# Fitting an antibody to a helical face of an eL8-family protein

A surface that mixes small and hydrophobic side chains with flexible lysines poses a chemical problem: a binder must cover the nonpolar patches without stranding charges or hydrogen-bonding groups. Here that surface is a largely helical face of a ribosomal protein eL8/eL30/eS12/Gadd45 domain-containing protein from Sporomusaceae, and the binder is an antibody Fv. All structures and binding outcomes are computed, and none has been tested experimentally.

Target sequence: MKQQKVVSALGLAQKAGKIISGEFAVEKAIRSRRVKLLLVAKDSSENTKKAYRNMAEFYKIPLYEILSREVLGSCIGKHNRAALAIVDEGFKQVIDSALSDC

Starting design: VH: EVQLVESGGGVVQPGGSLRLSCVASGFTSRYDLMNWVRQAPGKGLEWVAFVLNFADTKYYAESVRGRFTISRDDSKNTVFLQMDSLRPEDTAIYYCAKATLLGPDGLYDLGFHHWGQGTLVTVSS VL: QSALTQPASVSGSPGQSITISCTGTTSDIGEGALVSWYQQHPGKAPKAIIFDDSKRPSGISNRFSGSKFGNTASLTISGLQAEDEADYYCAAFDSKSAALFGGGTKVTVL

Predicted structure:
């Protein structure tokens, strides 16, 4: 149930144009302080997870390590994605609700 | 209690235009997802478009993209569907339907819990 | 975007249970789509009877139950009554479509 709600909320956020993916695009969005929530796939490499944890800590961005690269990619109609950045506060709240519904 | 009332339907020739309105009363939320759903005579339901209030985000079914425009007027709790370049296959009852992504209990919900009565659009060739 | 597949009709006698299937692809139902069900009597607007796969809105009888397994959602109506005679539509939001409705199932009470 929790995974299905999070996947559903991410799909809607993608339709709204409020998700950034891709290593360079995500890093650029983080550095420009556009990111409201960061999701990192559990099966990302340890170096990748560490890099995102460090950036999230520095920029004070909430971060969840959830799902897989395959699932994160498919939520937005793409192939594997190590991370998704949510760039809208309203969608952060919606996704937080989907996460805490479990 | 939430009520939705559609208006603006009528008979129009192919290539013509109509503007539908959906007036909402009762509880409203920035998390409302306002939808147009249509039903051709004797056929099933087909989703047409939505607007999400907090993001002013609009999304369209492929069959209407480029021809229909959804919009809203916050001051009047009204959602509009501007329908241009109408075709005979656009003939249907058009319903306004509301979901609220974060309900009063703060839980994620995509159900269309409120529907209007519908307004009939006839595009005759 | 193709419609979700439902049987065109299902019938039952008063007091029986019936089940309506709603089948999509993995991307339609199986990968995070939340399924809802709508009842529509002739000449009336649809009414939500199931959301979030299996939850009932306030005021909906517990004779209506929803479930989902794999790419198939199911609506079960137990203790069938005359007023259950209506059209029933499943719907899902997925990553590629905003809302995708099934073709509808006409329920007849014999």
């Amino acid at each position: 149930m929790k995974q299905q709600k999070v996947v559903s909320a991410l799909g809607l956020a993608q339709k709204a144009g409020k998700i950034i993916s891709g290593e360079f695009a995500v890093e650029k969005a983080i550095r420009s302080r556009r990111v409201k929530l960061l999701l990192v796939a559990k099966d990302s490499s340890e170096n990748t997870k560490k890099a995102y944890r460090n950036m999230a800590e520095f920029y004070k961005i909430p971060l969840y390590e959830i799902l897989s690269r395959e699932v994160l990619g498919s939520c937005i109609g793409k192939h594997n994605r190590a991370a998704l950045a949510i760039v809208d506060e309203g969608f952060k709240q919606v996704i937080d609700s989907a996460l805490s519904d479990c | 209690e939430v009520q939705l009332v559609e208006s603006g339907g009528g008979v129009v020739q192919p290539g013509g235009s109509l503007r539908l309105s959906c007036v909402a009363s009762g509880f409203t939320s920035r998390y409302d997802l306002m939808n147009w759903v249509r039903q051709a005579p004797g056929k099933g339901l087909e989703w047409v478009a939505f607007v999400l209030n907090f993001a002013d985000t609009k999304y369209y079914a492929e069959s209407v993209r480029g021809r229909f425009t959804i919009s809203r007027d916050d001051s009047k709790n009204t959602v509009f569907l501007q329908m241009d370049s109408l075709r005979p296959e656009d003939t249907a009852i058009y319903y306004c339907a509301k979901a609220t992504l974060l309900g009063p209990d703060g839980l994620y919900d995509l159900g269309f819990h409120h529907w209007g009565q519908g307004t009939l659009v006839t595009v005759s060739s | 975007q193709s419609a979700l597949t439902q049987p065109a009709s299902v019938s039952g006698s008063p007091g029986q249970s019936i089940t309506i299937s709603c089948t999509g692809t993995t991307s339609d139902i199986g990968e995070g789509a939340l399924v809802s069900w709508y009842q529509q009597h002739p000449g009336k607007a649809p009414k939500a009877i199931i959301f979030d796969d299996s939850k009932r809105p306030s005021g909906i009888s517990n004779r209506f139950s929803g479930s989902k397994f794999g790419n198939t959602a199911s609506l079960t109506i137990s203790g069938l009554q005359a007023e259950d005679e209506a059209d029933y539509y499943c719907a899902a939001f997925d990553s590629k479509s905003a809302a995708l409705f099934g073709g509808g199932t006409k329920v007849t009470v014999l």

Numbering is sequential along each chain, without an antibody numbering scheme. Binder residues are marked heavy or light.

At the start, heavy Tyr108 lies between the target's Lys5–Ala9 and Val94–Ala98 stretches. Heavy CDR-H2 covers target Leu12, Lys15, Ala16 and Phe91, while light Asp52 forms a salt bridge with target Lys5.

## 1. Heavy L107Y and light S95L

If heavy L107Y and light S95L are introduced, the predicted verdict for binding is impairment. Heavy Tyr107 hydrogen-bonds to and packs against target Lys5, whereas the leucine only grazed target Ser97 and Asp101. Light Leu95 keeps the serine's contacts with target Lys15 and Cys75. However, heavy Tyr108 loses its packing on target Ser8 and its backbone bond to Ser97, so the new contact may come at a neighbour's expense.

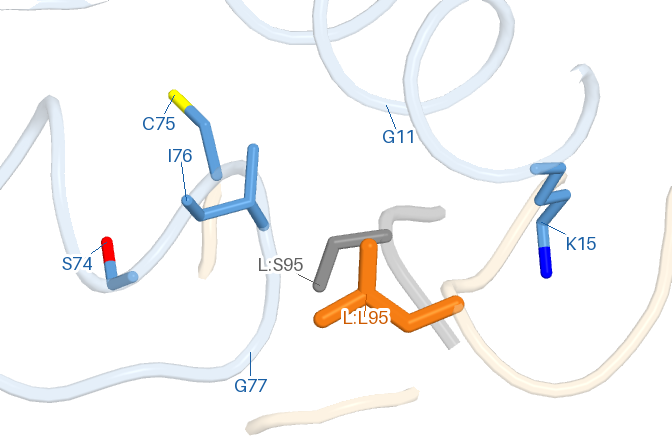
Light S95L near target Lys15 and Cys75, with the old side chain gray, the new one orange and target residues blue. These views use one predicted model apiece and draw its polar contacts as dashes; the discussion ignores those that don't recur across predictions.

## 2. Heavy F50M, heavy F54N and light S97D

The outcome of heavy F50M, heavy F54N and light S97D is a large predicted loss of binding. Heavy Met50 gives up the phenylalanine's contact with target Leu12, and heavy Asn54 abandons the packing on target Gly90, Phe91 and Val94. Light Asp97 finds no steady partner. Removing two rings from nonpolar surface is the likely cost.

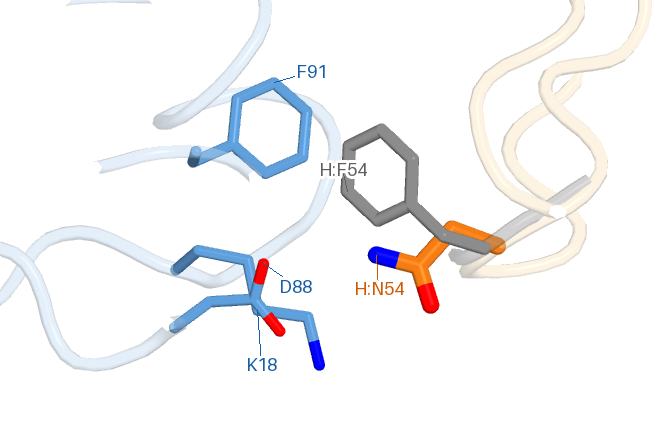
Heavy F54N near target Lys18, Asp88 and Phe91, with the old binder laid onto the new pose.

## 3. Heavy Y108F, light I29V and light A98G

The mutant with heavy Y108F, light I29V and light A98G is predicted to bind on par with the starting design, which is retained. Heavy Phe108 loses the hydrogen bonds to target Ser8 and the Ala9 backbone, but keeps its own backbone bonds and most of the packing. Both light positions make little or no contact. The ring appears to matter more than its hydroxyl.

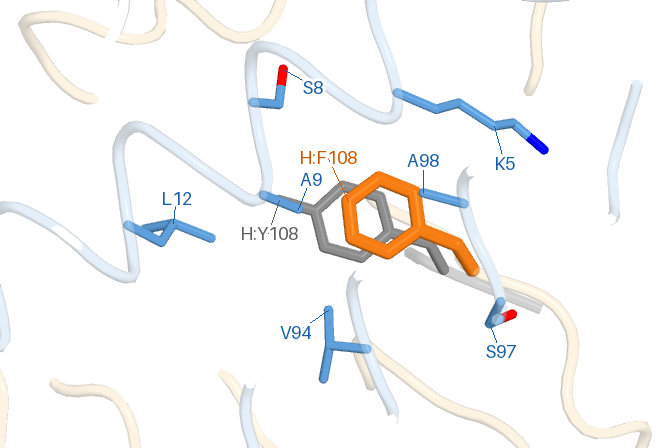
Heavy Y108F among target Lys5, Ser8, Ala9, Val94, Ser97 and Ala98.

## 4. Heavy F54W

If heavy F54W is introduced alone, no real change in binding is predicted, and the mutation is set aside. The indole covers target Gly90, Phe91 and Val94 as the phenyl ring did, and adds a hydrogen bond to target Asp88. That bond may merely replace one to water.

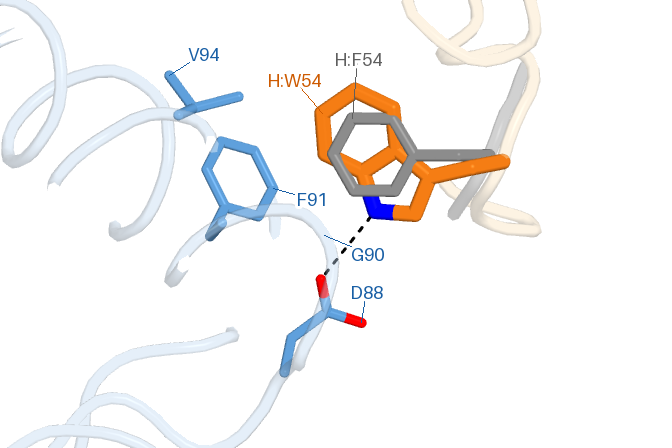
Heavy F54W beside target Asp88, Gly90, Phe91 and Val94.

## 5. Light D53R, K55Y and A98R

The outcome of light D53R, K55Y and A98R is a severe predicted loss of binding. The original residues lie near target Gln4, Lys5 and Lys15, respectively. The mutant cannot be placed reliably on the target, so its contacts are unknown. Adding two arginines to a lysine-rich interface could plausibly cause repulsion.

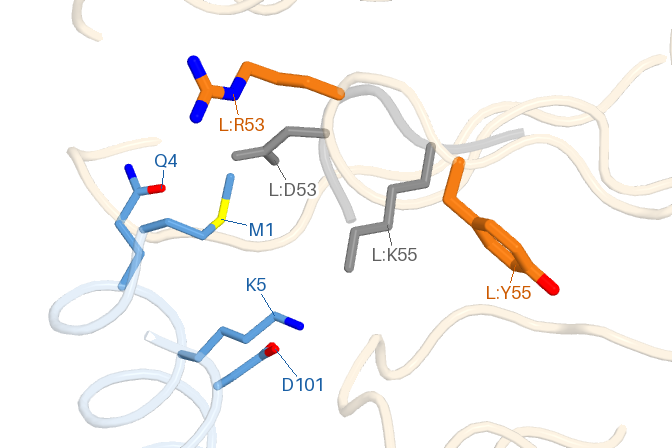
Light D53R and K55Y near target Gln4, Lys5 and Asp101, with the mutant laid onto the earlier design's pose.

## 6. Heavy F54W, heavy Y108F and light F93D

With heavy F54W, heavy Y108F and light F93D, predicted binding is stronger, and this mutant becomes the best design so far. In CDR-L3, light Asp93 hydrogen-bonds to target Ser8, where the phenylalanine had no steady contact. Heavy Trp54 again bonds to target Asp88, and heavy Phe108 extends its packing to target Leu12.

Both heavy mutations appeared earlier in neutral mutants. The aspartate may give target Ser8 a partner in place of the lost tyrosine hydroxyl, but the gain can be assigned only to the combination.

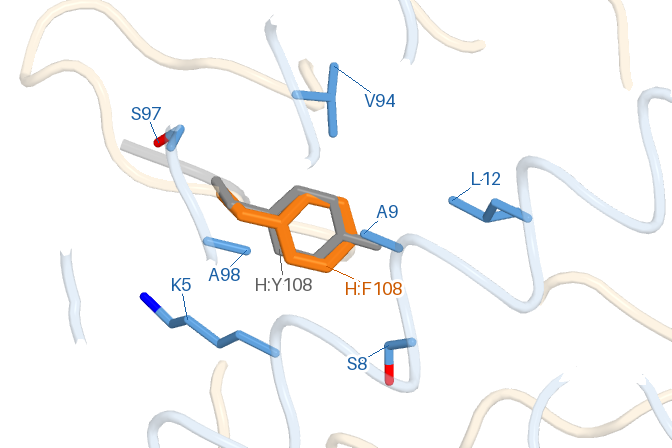
Heavy Y108F among target Lys5, Ser8, Ala9, Leu12, Val94 and Ala98.

## 7. Heavy L101N, light G32E and light S54F

If heavy L101N, light G32E and light S54F are introduced, the predicted verdict is severe impairment, and no dependable complex emerges. In the best design so far, heavy Leu101 packs on target Leu12 and Val94, the light Gly32 backbone bonds to target Ser8, and light Ser54 has no steady contact. A polar amide on hydrophobic surface and a bulky replacement for a close-lying glycine are both plausible causes.

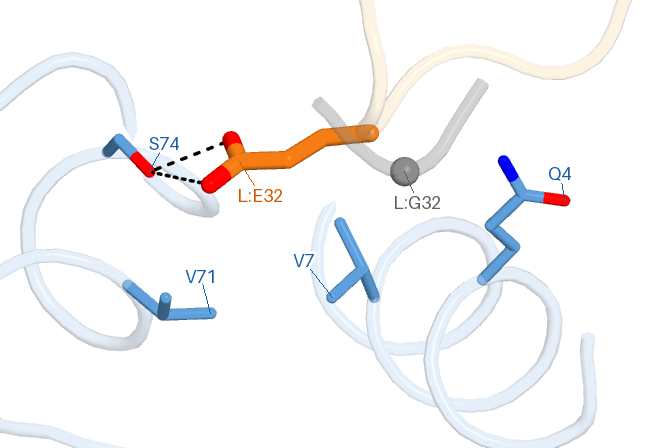
Light G32E near target Gln4, Val7, Val71 and Ser74.

## 8. Heavy D109N and light E31R

The outcome of heavy D109N and light E31R is a predicted gain in binding, and both are carried forward. In CDR-L1, light Arg31 packs on target Val7, which the glutamate only brushed, and light Leu34 gains a backbone bond to target Ser8. Heavy position 109 has no steady target contact in either form. The arginine's long aliphatic stem may help, although an indirect effect of the asparagine is equally possible.

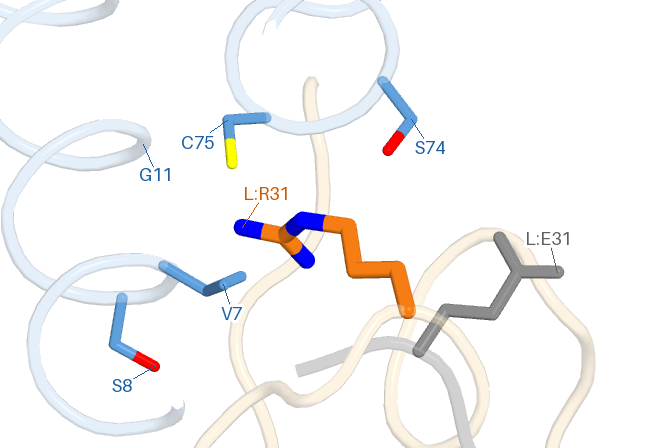
Light E31R near target Val7, Ser8, Gly11, Ser74 and Cys75.

## 9. Heavy F108Y, light R31Y and light A98G

The mutant with heavy F108Y, light R31Y and light A98G is predicted to bind far more weakly than the best design so far. Heavy Tyr108 regains its bond to target Ser8. Light Tyr31 keeps the Val7 contact on the target and reaches Ser74 and the Val71 backbone, while light Gly98 remains peripheral. Meanwhile, light Leu34 loses its hold on target Ser8, and light Asp93 stops packing there. Disturbance around this serine may outweigh the additions.

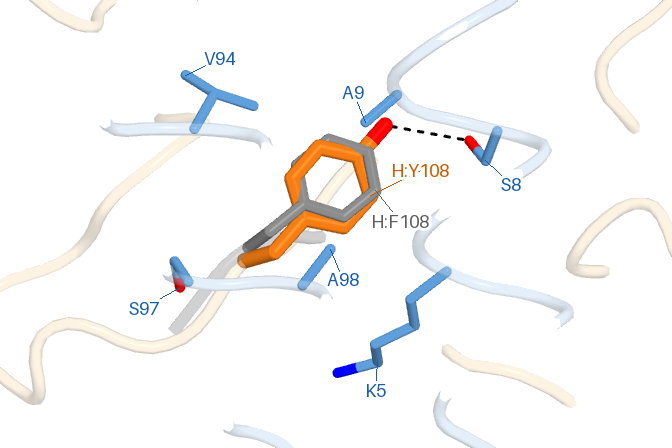
Heavy F108Y among target Lys5, Ser8, Ala9, Val94, Ser97 and Ala98.

## 10. Heavy Y31M

If heavy Y31M is introduced, predicted binding is essentially unchanged, and the tyrosine stays. In this CDR-H1 position, the methionine packs on target Gly90 in place of the tyrosine's contacts with Gln93 and Val94. One modest patch of packing seems to substitute for another.

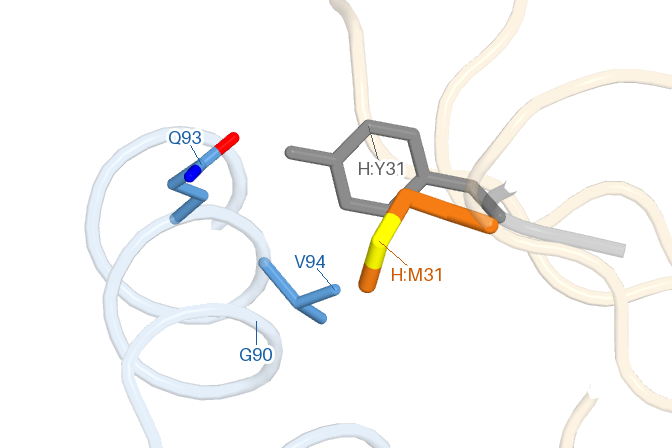
Heavy Y31M beside target Gly90, Gln93 and Val94.

## 11. Heavy L102Q and G106H

The outcome of heavy L102Q and G106H is a large predicted loss of binding. Heavy Gln102 only skims target Gln93 and Val94, against which the leucine packed. Heavy His106 loses the glycine's backbone bond to target Ser97, and heavy Phe108 loses its backbone bonds to target Lys5 and Ser97. CDR-H3 appears to be unseated, and a new salt bridge from light Asp93 to target Lys15 does not compensate.

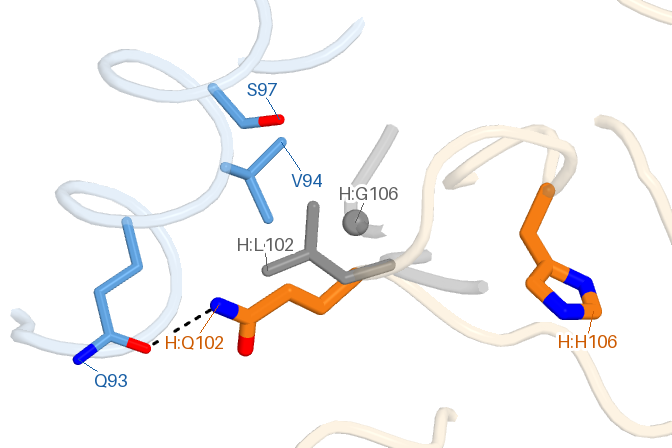
Heavy L102Q and G106H near target Gln93, Val94 and Ser97.

## 12. Heavy F50P

With heavy F50P, predicted binding is much weaker than that of the best design so far. The phenylalanine packed on target Lys15, whereas proline makes no steady contact. Heavy Thr57 also leaves target Ala16, and light Asp93 trades target Ser8 for a salt bridge to Lys15. Proline removes both the ring and a backbone hydrogen-bond donor, and may distort the base of CDR-H2.

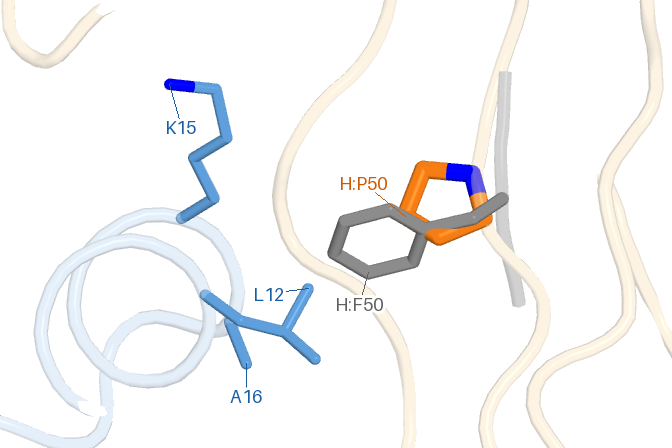
Heavy F50P near target Leu12, Lys15 and Ala16.

## 13. Heavy T57S

If heavy T57S is introduced, the predicted verdict is improvement, and this mutant becomes the best design so far. The serine keeps the threonine's packing on target Ala16 and adds hydrogen bonds to that residue's backbone and to target Lys18. Heavy Phe50 and Leu52 also close in on target Ala16. Removing a methyl group probably lets the loop settle closer and frees the hydroxyl to turn toward its partners.

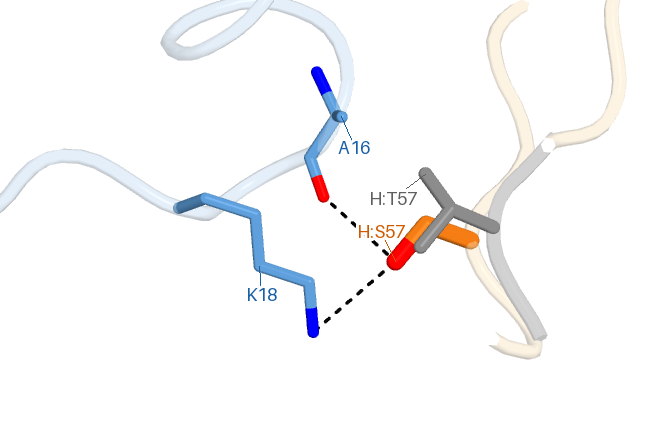
Heavy T57S beside target Ala16 and Lys18.

## 14. Heavy Y59N and light S97V

The outcome of heavy Y59N and light S97V is a predicted loss of binding. Heavy Asn59 still packs on target Lys15 and adds a bond to its backbone, while light position 97 remains marginal. Heavy Leu52 loses target Ala16, although other packing appears on target Leu12 and Val94. The contacts do not clearly explain the decline.

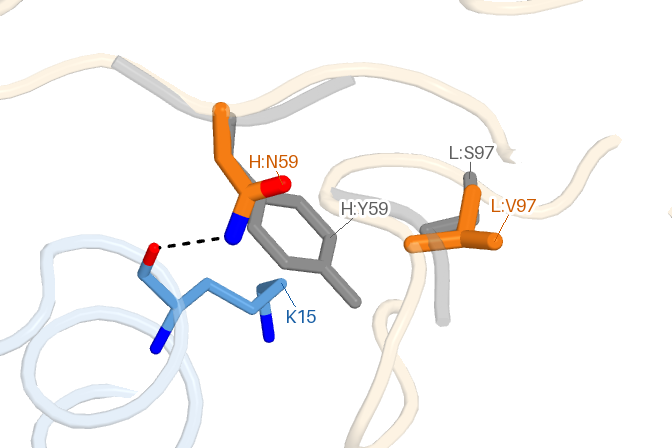
Heavy Y59N and light S97V near target Lys15.

## 15. Heavy L33W

The heavy L33W mutant is predicted to bind far more weakly than the best design so far. The tryptophan packs on target Leu12, which the leucine scarcely reached, but heavy Phe108 loses its backbone bonds to target Lys5 and Ser97 and its packing on the latter. The bulky indole may prop CDR-H3 away from its seat.

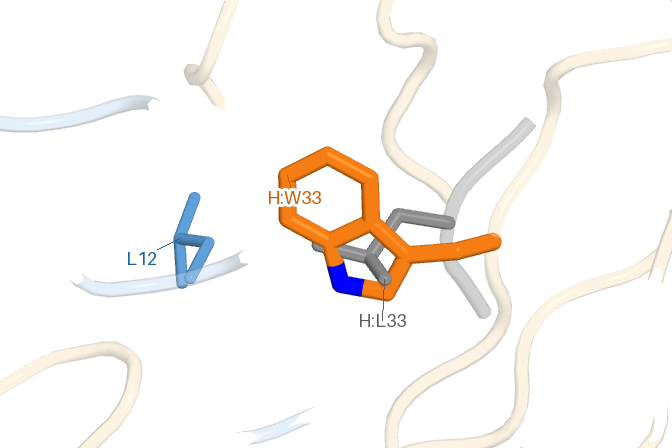
Heavy L33W beside target Leu12.

## 16. Heavy Y31L

If heavy Y31L is introduced, no real change in binding is predicted, and the tyrosine again stays. The leucine keeps the contact with target Gly90 and drops that with Gln93. As with methionine, an aliphatic side chain seems sufficient here.

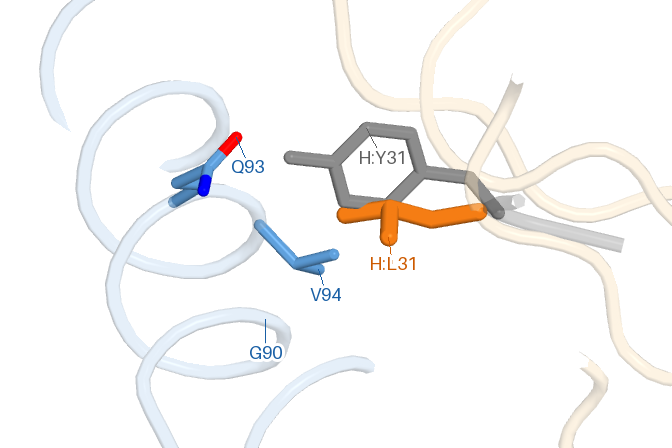
Heavy Y31L beside target Gly90, Gln93 and Val94.

## The final design and what the site favors

The best design overall is mutant 13, which carries heavy F54W, T57S, Y108F and D109N with light E31R and F93D. Its modelled interface is confident, and its predicted binding is far better than that of the starting design.

Final design: VH: EVQLVESGGGVVQPGGSLRLSCVASGFTSRYDLMNWVRQAPGKGLEWVAFVLNWADSKYYAESVRGRFTISRDDSKNTVFLQMDSLRPEDTAIYYCAKATLLGPDGLFNLGFHHWGQGTLVTVSS VL: QSALTQPASVSGSPGQSITISCTGTTSDIGRGALVSWYQQHPGKAPKAIIFDDSKRPSGISNRFSGSKFGNTASLTISGLQAEDEADYYCAADDSKSAALFGGGTKVTVL

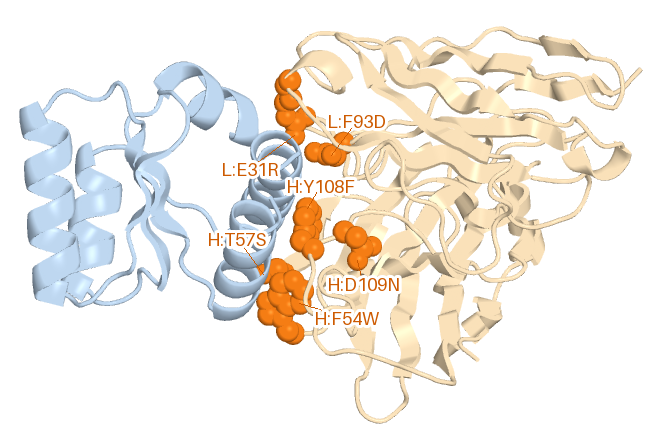
The whole final complex, with the target pale blue, the binder pale orange and side chains that differ from the start as orange spheres.

The predictions favor a closely seated CDR-H3. An aromatic ring at heavy 108 lies between target Lys5, Ala9, Val94 and Ala98, with backbone bonds from this residue and heavy Gly106 securing the loop. Heavy Leu101 and Leu102 cover the adjoining surface around target Leu12 and Val94. In CDR-H2, the favored pattern is aromatic residues at heavy 50 and 59 against target Lys15, phenylalanine or tryptophan at heavy 54 over target Gly90 and Phe91, and a small hydroxyl side chain at heavy 57 beside target Ala16. Heavy 31 tolerates tyrosine, methionine or leucine.

On the light chain, the predictions favor Asp93 at target Ser8 and Arg31 along target Val7, though each was adopted alongside other mutations. Light Asp52 pairs with target Lys5 in both the starting and final designs.

The predictions argue against tryptophan at heavy 33 and proline at heavy 50. Less certainly, they disfavor polar replacements for the packing leucines and rings, side chains at the close-lying glycines, and arginines at light 53 and 98. Above all, they favor preserving the CDR-H3 backbone bonds over adding contacts that displace them.